# Fitting a minibinder to a SagB/ThcOx family dehydrogenase

A binder at this site has to cover a largely hydrophobic helical surface while accommodating the charged side chains and loop backbone in and around it. Burying nonpolar groups is generally favorable, but taking water away from polar ones has a cost. The target is a SagB/ThcOx family dehydrogenase from *Elizabethkingia argenteiflava*, possibly just one domain of it, and the binder has three helices and 89 residues. All structures and binding changes here are computed predictions, not experimental observations.

Target sequence: MSYEKLSDFLQLFYSITGEETYEVSGIEIKRSIRNIASGGGVYPTEIFIVNQRIHGLPKGVYHYEVIQEKIALVHPMENTDFNQLQYLFMASQHSKSNIDYQGASFFILFTSVLNKHSFKYQDFGILLSLLEVGEFIHSAYLSCSTLDLGGCVFGGILNDEINKFLDLRNPLHYPVVAMAVGNKA

Starting binder: MSKRIRELMNEGIEVVMEYIQYQMSPLETAEDWQQNLNLVQRIISVLEQLIEEMKNSDEDYDDIIAELERYLEVFEEAEEWDEEMKRKH

In silico complex, binder last:
């Protein structure tokens, strides 16, 4: 898969679509507008990209920094790292799955920082965070459909080894689900 | 928080988790999309009931109601998408 295709996917999936300007005490303030809504404008969902087969992009784990409109390398990966990650994905499945973990161009990991919503919404923070993850999954499938890409969501990634792999340091930062993305057959 | 509101909140968590987990299978047939649509419709129903109970409560839920109404719109759009995908398959 080309880097341009990944860039097109990210722009459709989750991106800045505009800017609003408003004034506070005579000071002009600008705020980025995103194509995905979040309760209270909090955005507890954090997107990681695991690049396996994108041409022109080093293999590794990236954090999608939506405001800066870029992906930031968290760490590079070698073949042994991919074998370990694919094993963790496969070993965590509850049923037989036909997911081509080795053939996927990249993975999207949908993570949530649950304490962001809970600060304002207390007990409802979990519900709002999960609703937002559902919104992100829907956007990812729409974007795959638009670009004629294959996408397959899978769970079983809520464990300490996945947290370490993503360098998740906040104990309330949870990997919720993943999506394998690649070319259609 | 009333017992009914807490029950609806917990039901919402469960149905949204079920929806997320259902995405683990390819949606290839009209029946697959019908099941996805059923889950989206259950989310919509839980959100509607939760909003109604909150509006009838003595406690002030205005901020959370506004957010739930926003997500209701998101899942109503997802419902329309699922209906279109079902017809195409």

Each candidate is a mutation of the binder, made on the running best and compared with it.

## The patch around the target's F124 and L128

What does M1Y do at the binder's N-terminus, where methionine rests on the target's F124? It is predicted to impair binding. Tyrosine only grazes the target's Y121 and F124, while the binder's I5 and Y61 lose their packing on F124 and R6 loses its salt bridge to the target's D123. The rigid ring may unsettle this corner.

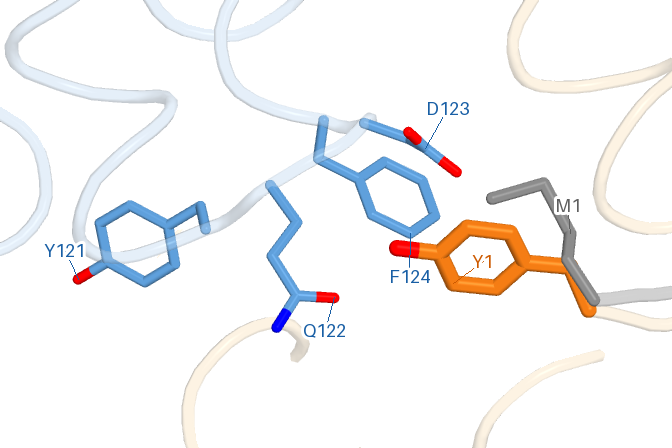
M1Y beside the target's Y121, D123 and F124, with the old side chain gray, the new one orange and target residues blue. Here and below, any dashes link polar atoms that lie close in one sampled model; the text counts only contacts that most of the models share.

How does L68E fare in helix 3, where leucine lightly touches the target's L127, L128 and L131? Predicted affinity falls. Glutamate brushes the target's F124, L127 and L128, none of which can pair with its charge, so it probably sheds water without compensation.

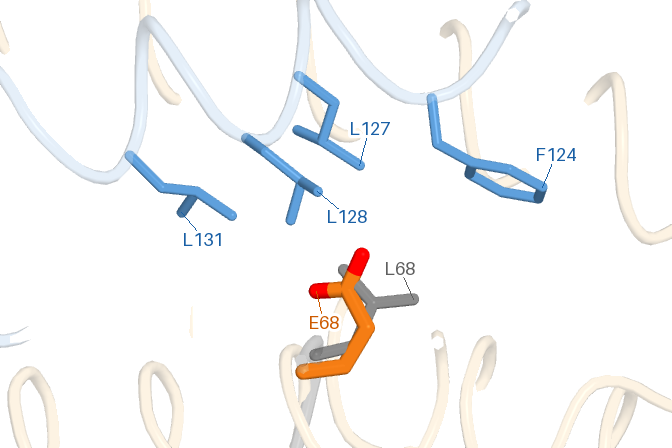
L68E near the target's F124, L127, L128 and L131.

What about a positive charge, L68R, facing the same leucines? This is predicted to destabilize the complex severely. No reliable bound arrangement emerges, so there are no new contacts to read. A long, charged side chain plausibly fits poorly in these nonpolar surroundings.

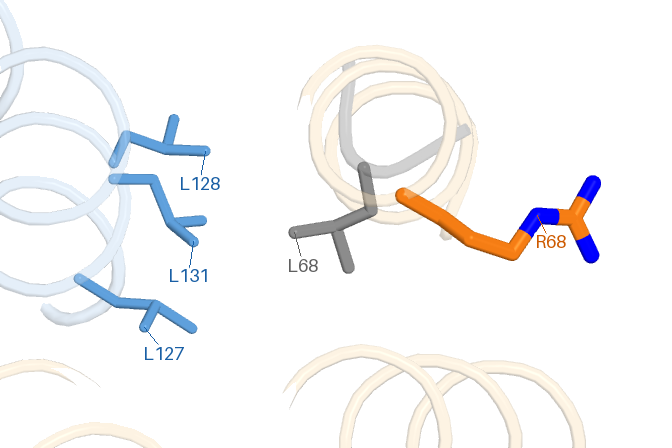
L68R laid onto the earlier design's pose, with the target's L127, L128 and L131.

## Along the target's helix from L127 to S145

How does W81Y affect the end of helix 3, where tryptophan lies against the target's H138, L142 and S145? The mutation is predicted to be neutral. Tyrosine keeps H138 and L142 and trades S145 for Y141, so the smaller ring seems an even exchange.

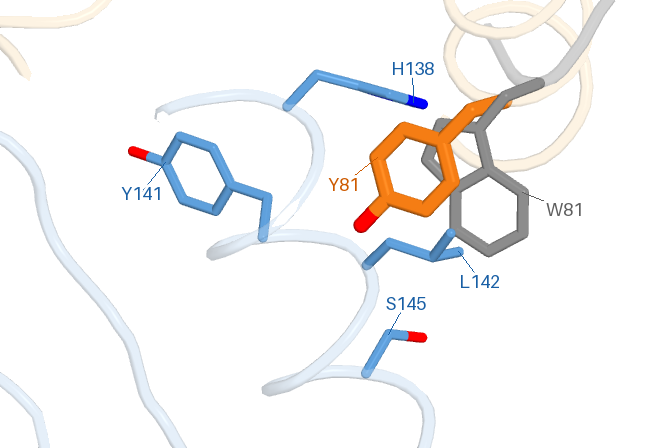
W81Y with the target's H138, Y141, L142 and S145.

What happens with M17Y in helix 1, where methionine packs against the target's L130? Predicted affinity holds steady. Tyrosine hardly reaches L130, but the binder's I20 now packs there and may make up the difference.

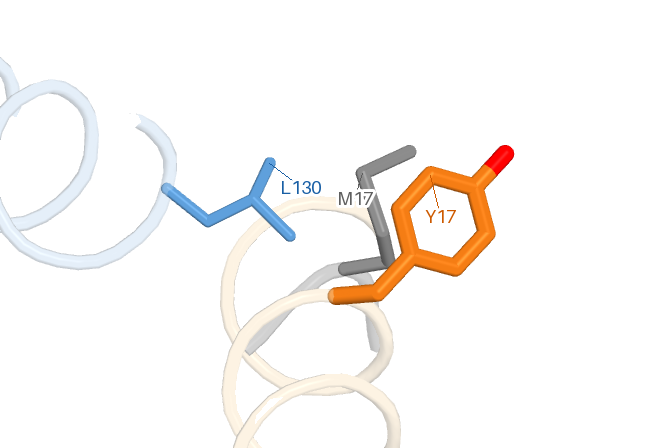
M17Y next to the target's L130.

What follows from Y71K in helix 3, where tyrosine contacts the target's L128, L131 and E132 and hydrogen-bonds to E132 and the G39 backbone? The modelled interaction is about as strong as before. Lysine still packs on L131 and E132, hydrogen-bonds to the target's A37 backbone and forms a salt bridge with its E135. The binder's E67 loses a hydrogen bond to the target's G40 backbone, and R70 leaves the target's A37. Gains and losses may cancel.

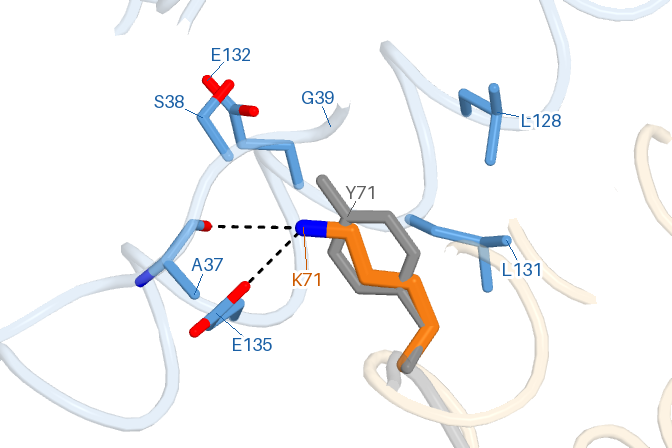
Y71K among the target's A37, G39, L131, E132 and E135.

And lysine in place of the leucine that skims the target's L127, L128 and L131, L68K? Predicted affinity falls steeply, and the binder's placement is too uncertain to assign contacts. Charges of both signs have now fared poorly here, probably because position 68, unlike 71, offers no polar partner.

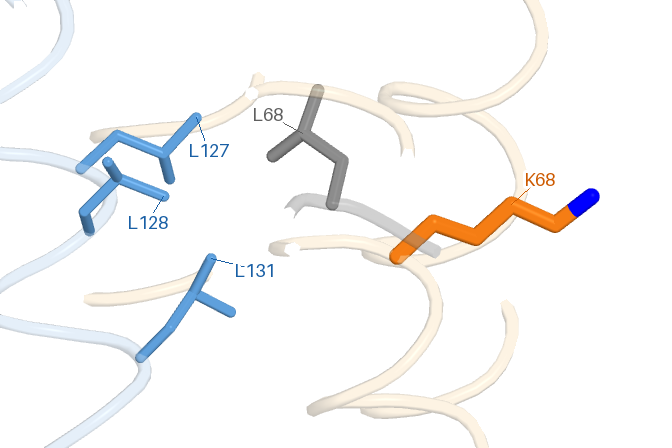
L68K laid onto the earlier design's pose, with the target's L127, L128 and L131.

What does Y71A do by removing the ring that packs on the target's L128, L131 and E132, along with its hydrogen bonds? It is predicted to be neutral. Alanine makes only faint contact with the target's L131 and E135. The contacts do not explain this tolerance, but a well-connected residue evidently need not be essential in the model.

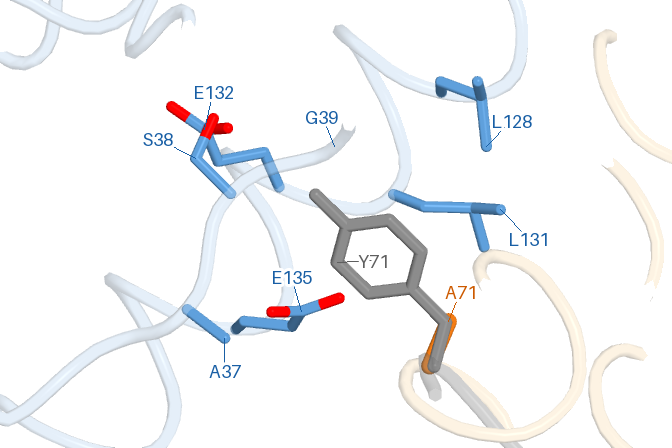
Y71A with the target's G39, L128, L131, E132 and E135.

## The rim at the target's Y121 and D123

How does the charge reversal R6E play out in helix 1, where arginine forms a salt bridge with the target's D123? Predicted binding is essentially unchanged. Glutamate has no lasting contact with the target. The bridge may be worth little because water competes for both partners.

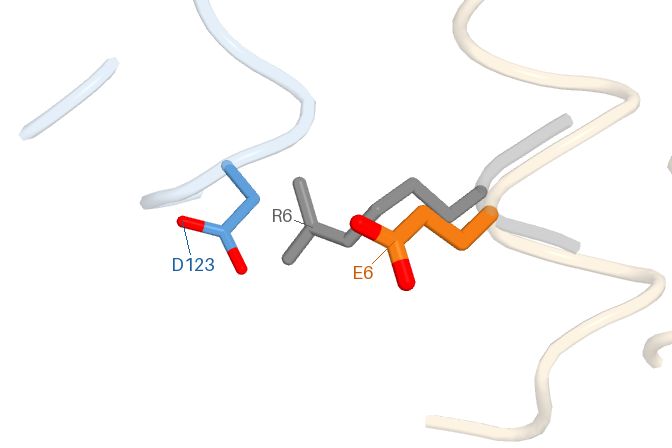
R6E near the target's D123.

And R6S, which swaps that partner of the target's D123 for a small, uncharged side chain? Again predicted affinity stays level. Serine also makes no steady contact, supporting the idea that the bridge is dispensable.

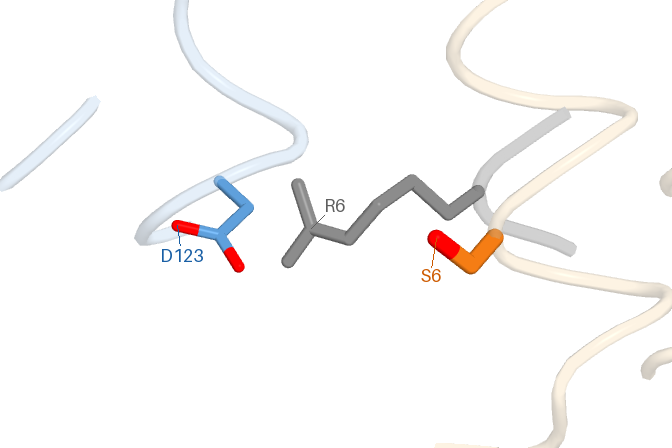
R6S near the target's D123.

What comes of D63V in helix 3, where aspartate just brushes the target's Y121? The modelled interaction hardly changes. Valine touches Y121 just as lightly, so its nonpolar surface probably goes unused. The starting design is still the running best.

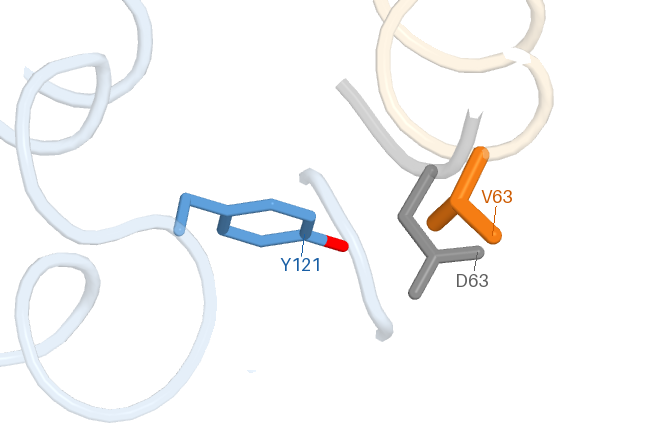
D63V beside the target's Y121.

## The loop after helix 1 and the neighboring helices

How does phenylalanine, W81F, compare with the tryptophan on the target's H138, L142 and S145? It is predicted to stabilize the complex, and this candidate becomes the running best. Phenylalanine keeps those partners and adds the target's Y141. Elsewhere, the binder's S25 gains a hydrogen bond to the target's S95, while R70 comes off the target's A37. Since tyrosine also reaches Y141 with no predicted gain, a compact ring without a hydroxyl may be what suits this spot.

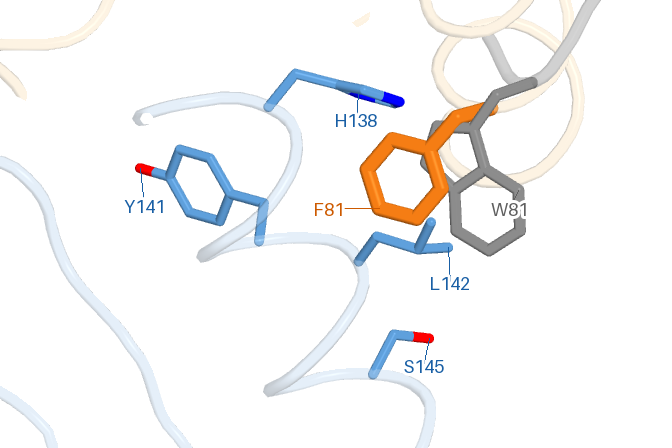
W81F with the target's H138, Y141, L142 and S145.

With F81 in place, what does Q23N do in the loop, where glutamine grazes the target's I137, Y141, V153 and F154? It is predicted to be neutral. Asparagine packs on I137, and the binder's M24 gains a backbone hydrogen bond with the target's G155. The binder's W33 reaches Y141, I20 shifts from I137 to the target's L130, and S25 loses its hydrogen bond. The contacts appear to be reshuffled without net benefit.

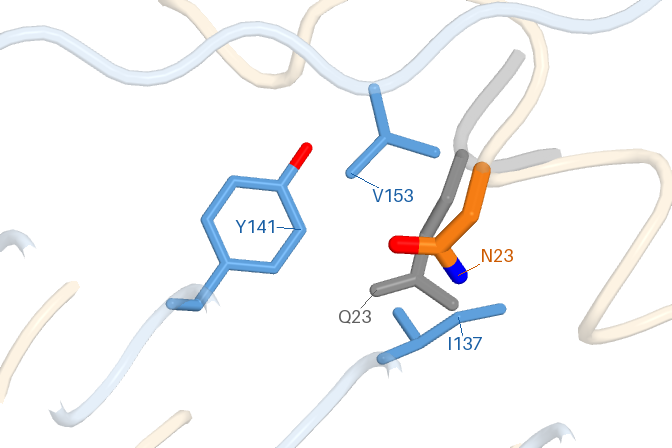
Q23N near the target's I137, Y141 and V153.

What about L68M, where leucine sits loosely against the target's L127, L128 and L131? Predicted affinity barely moves. Methionine packs on L127 and L128, although the binder's I5 leaves the target's F124 and S25 loses its hydrogen bond. Together with the charged variants, this suggests that staying nonpolar matters more here than exact shape.

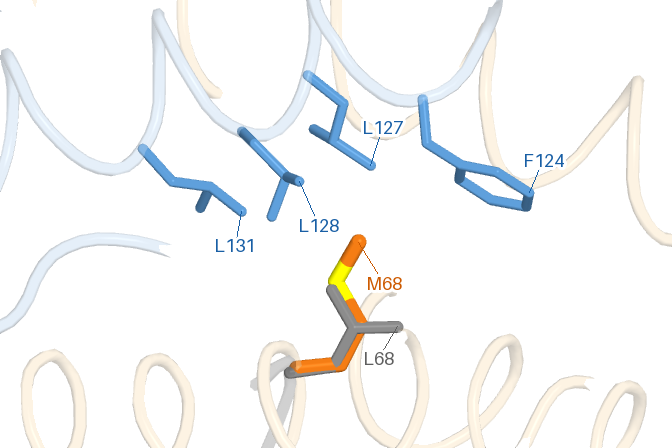
L68M with the target's F124, L127, L128 and L131.

How does S25G fare, given that this loop serine hydrogen-bonds to the target's S95? The modelled interaction gets stronger, and the mutation joins W81F in the running best. Glycine itself only skims the target's N98 and C152. However, the binder's Y19 now packs on the target's I137, and I20 on its L130 and V177, while M24 leaves its G155. Glycine allows backbone shapes that other residues resist, which may let the end of helix 1 settle closer.

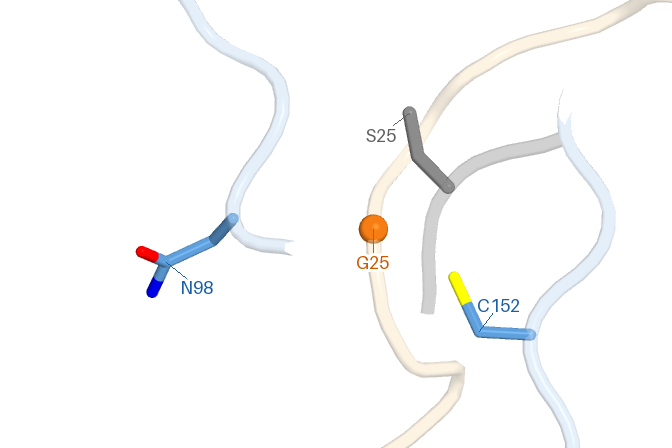
S25G near the target's N98 and C152, with the old binder laid onto the new pose.

What does L47M change in helix 2, where leucine meets the target's L131? It is predicted to be neutral. Methionine keeps that contact and seems an equivalent nonpolar filler. The binder's Q23 gains the target's V153, while I20 and Y71 lose their packing on the target's L130 and E135, respectively.

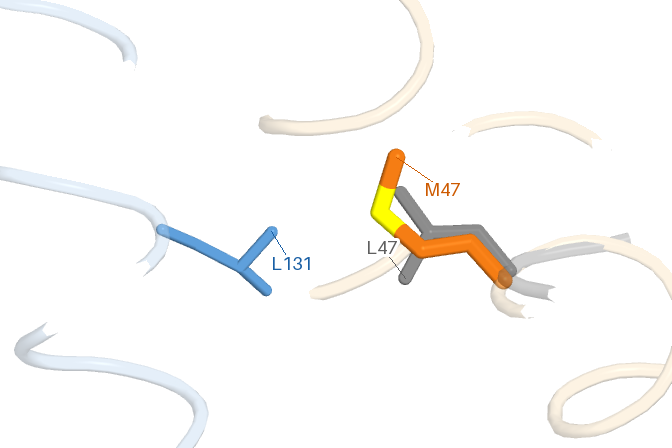
L47M against the target's L131.

What about Q23L, with glutamine now lying against the target's H94 and F154? Predicted affinity stays about the same, so the mutation is not kept. Leucine only brushes the target's V153 and F154, while the binder's M24 picks up the target's Q93 and F154. As with asparagine, the loop seems able to redistribute its contacts.

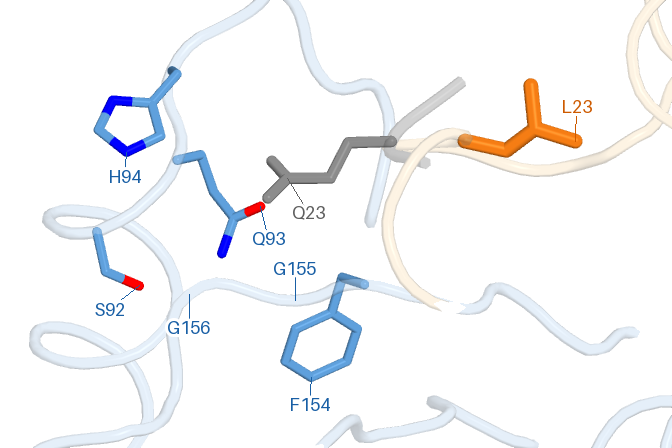
Q23L among the target's Q93, H94 and F154.

## What the target wants

The best design overall is W81F+S25G. It is predicted to bind far better than the start, and its interface is modelled with confidence.

Final binder: MSKRIRELMNEGIEVVMEYIQYQMGPLETAEDWQQNLNLVQRIISVLEQLIEEMKNSDEDYDDIIAELERYLEVFEEAEEFDEEMKRKH

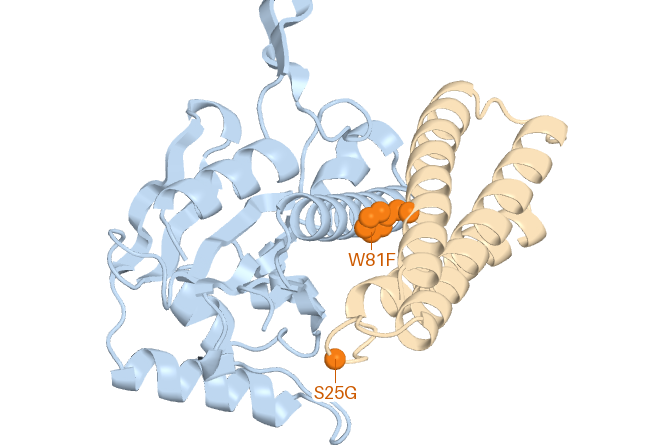
The final complex, with the target pale blue, the binder pale orange and the side chains that differ from the start as orange spheres.

The predictions favor broad nonpolar coverage. The binder's M1, I5, M9, M54, Y61 and I64 gather around the target's F124. Its I13, V16, M17, Y19, I20, L47 and F75 cover the target's helix from I126 to I137. At the edges, the binder's Q21, E67 and E77 hydrogen-bond to the target's V176 backbone, G40 backbone and H138, respectively. Most of these positions are not mutated here, so their roles are inferred from contacts alone.

Among the tested binder positions, the model prefers phenylalanine at 81, against the target's H138, Y141, L142 and S145, and glycine at 25 in the loop. Leucine or methionine serves at 47 and 68. Positions 6, 17, 23, 63 and 71 tolerate the substitutions tried, with no predicted gain. The predictions argue against tyrosine at position 1 and, most clearly, against charge at 68, especially positive charge, beside the target's leucines.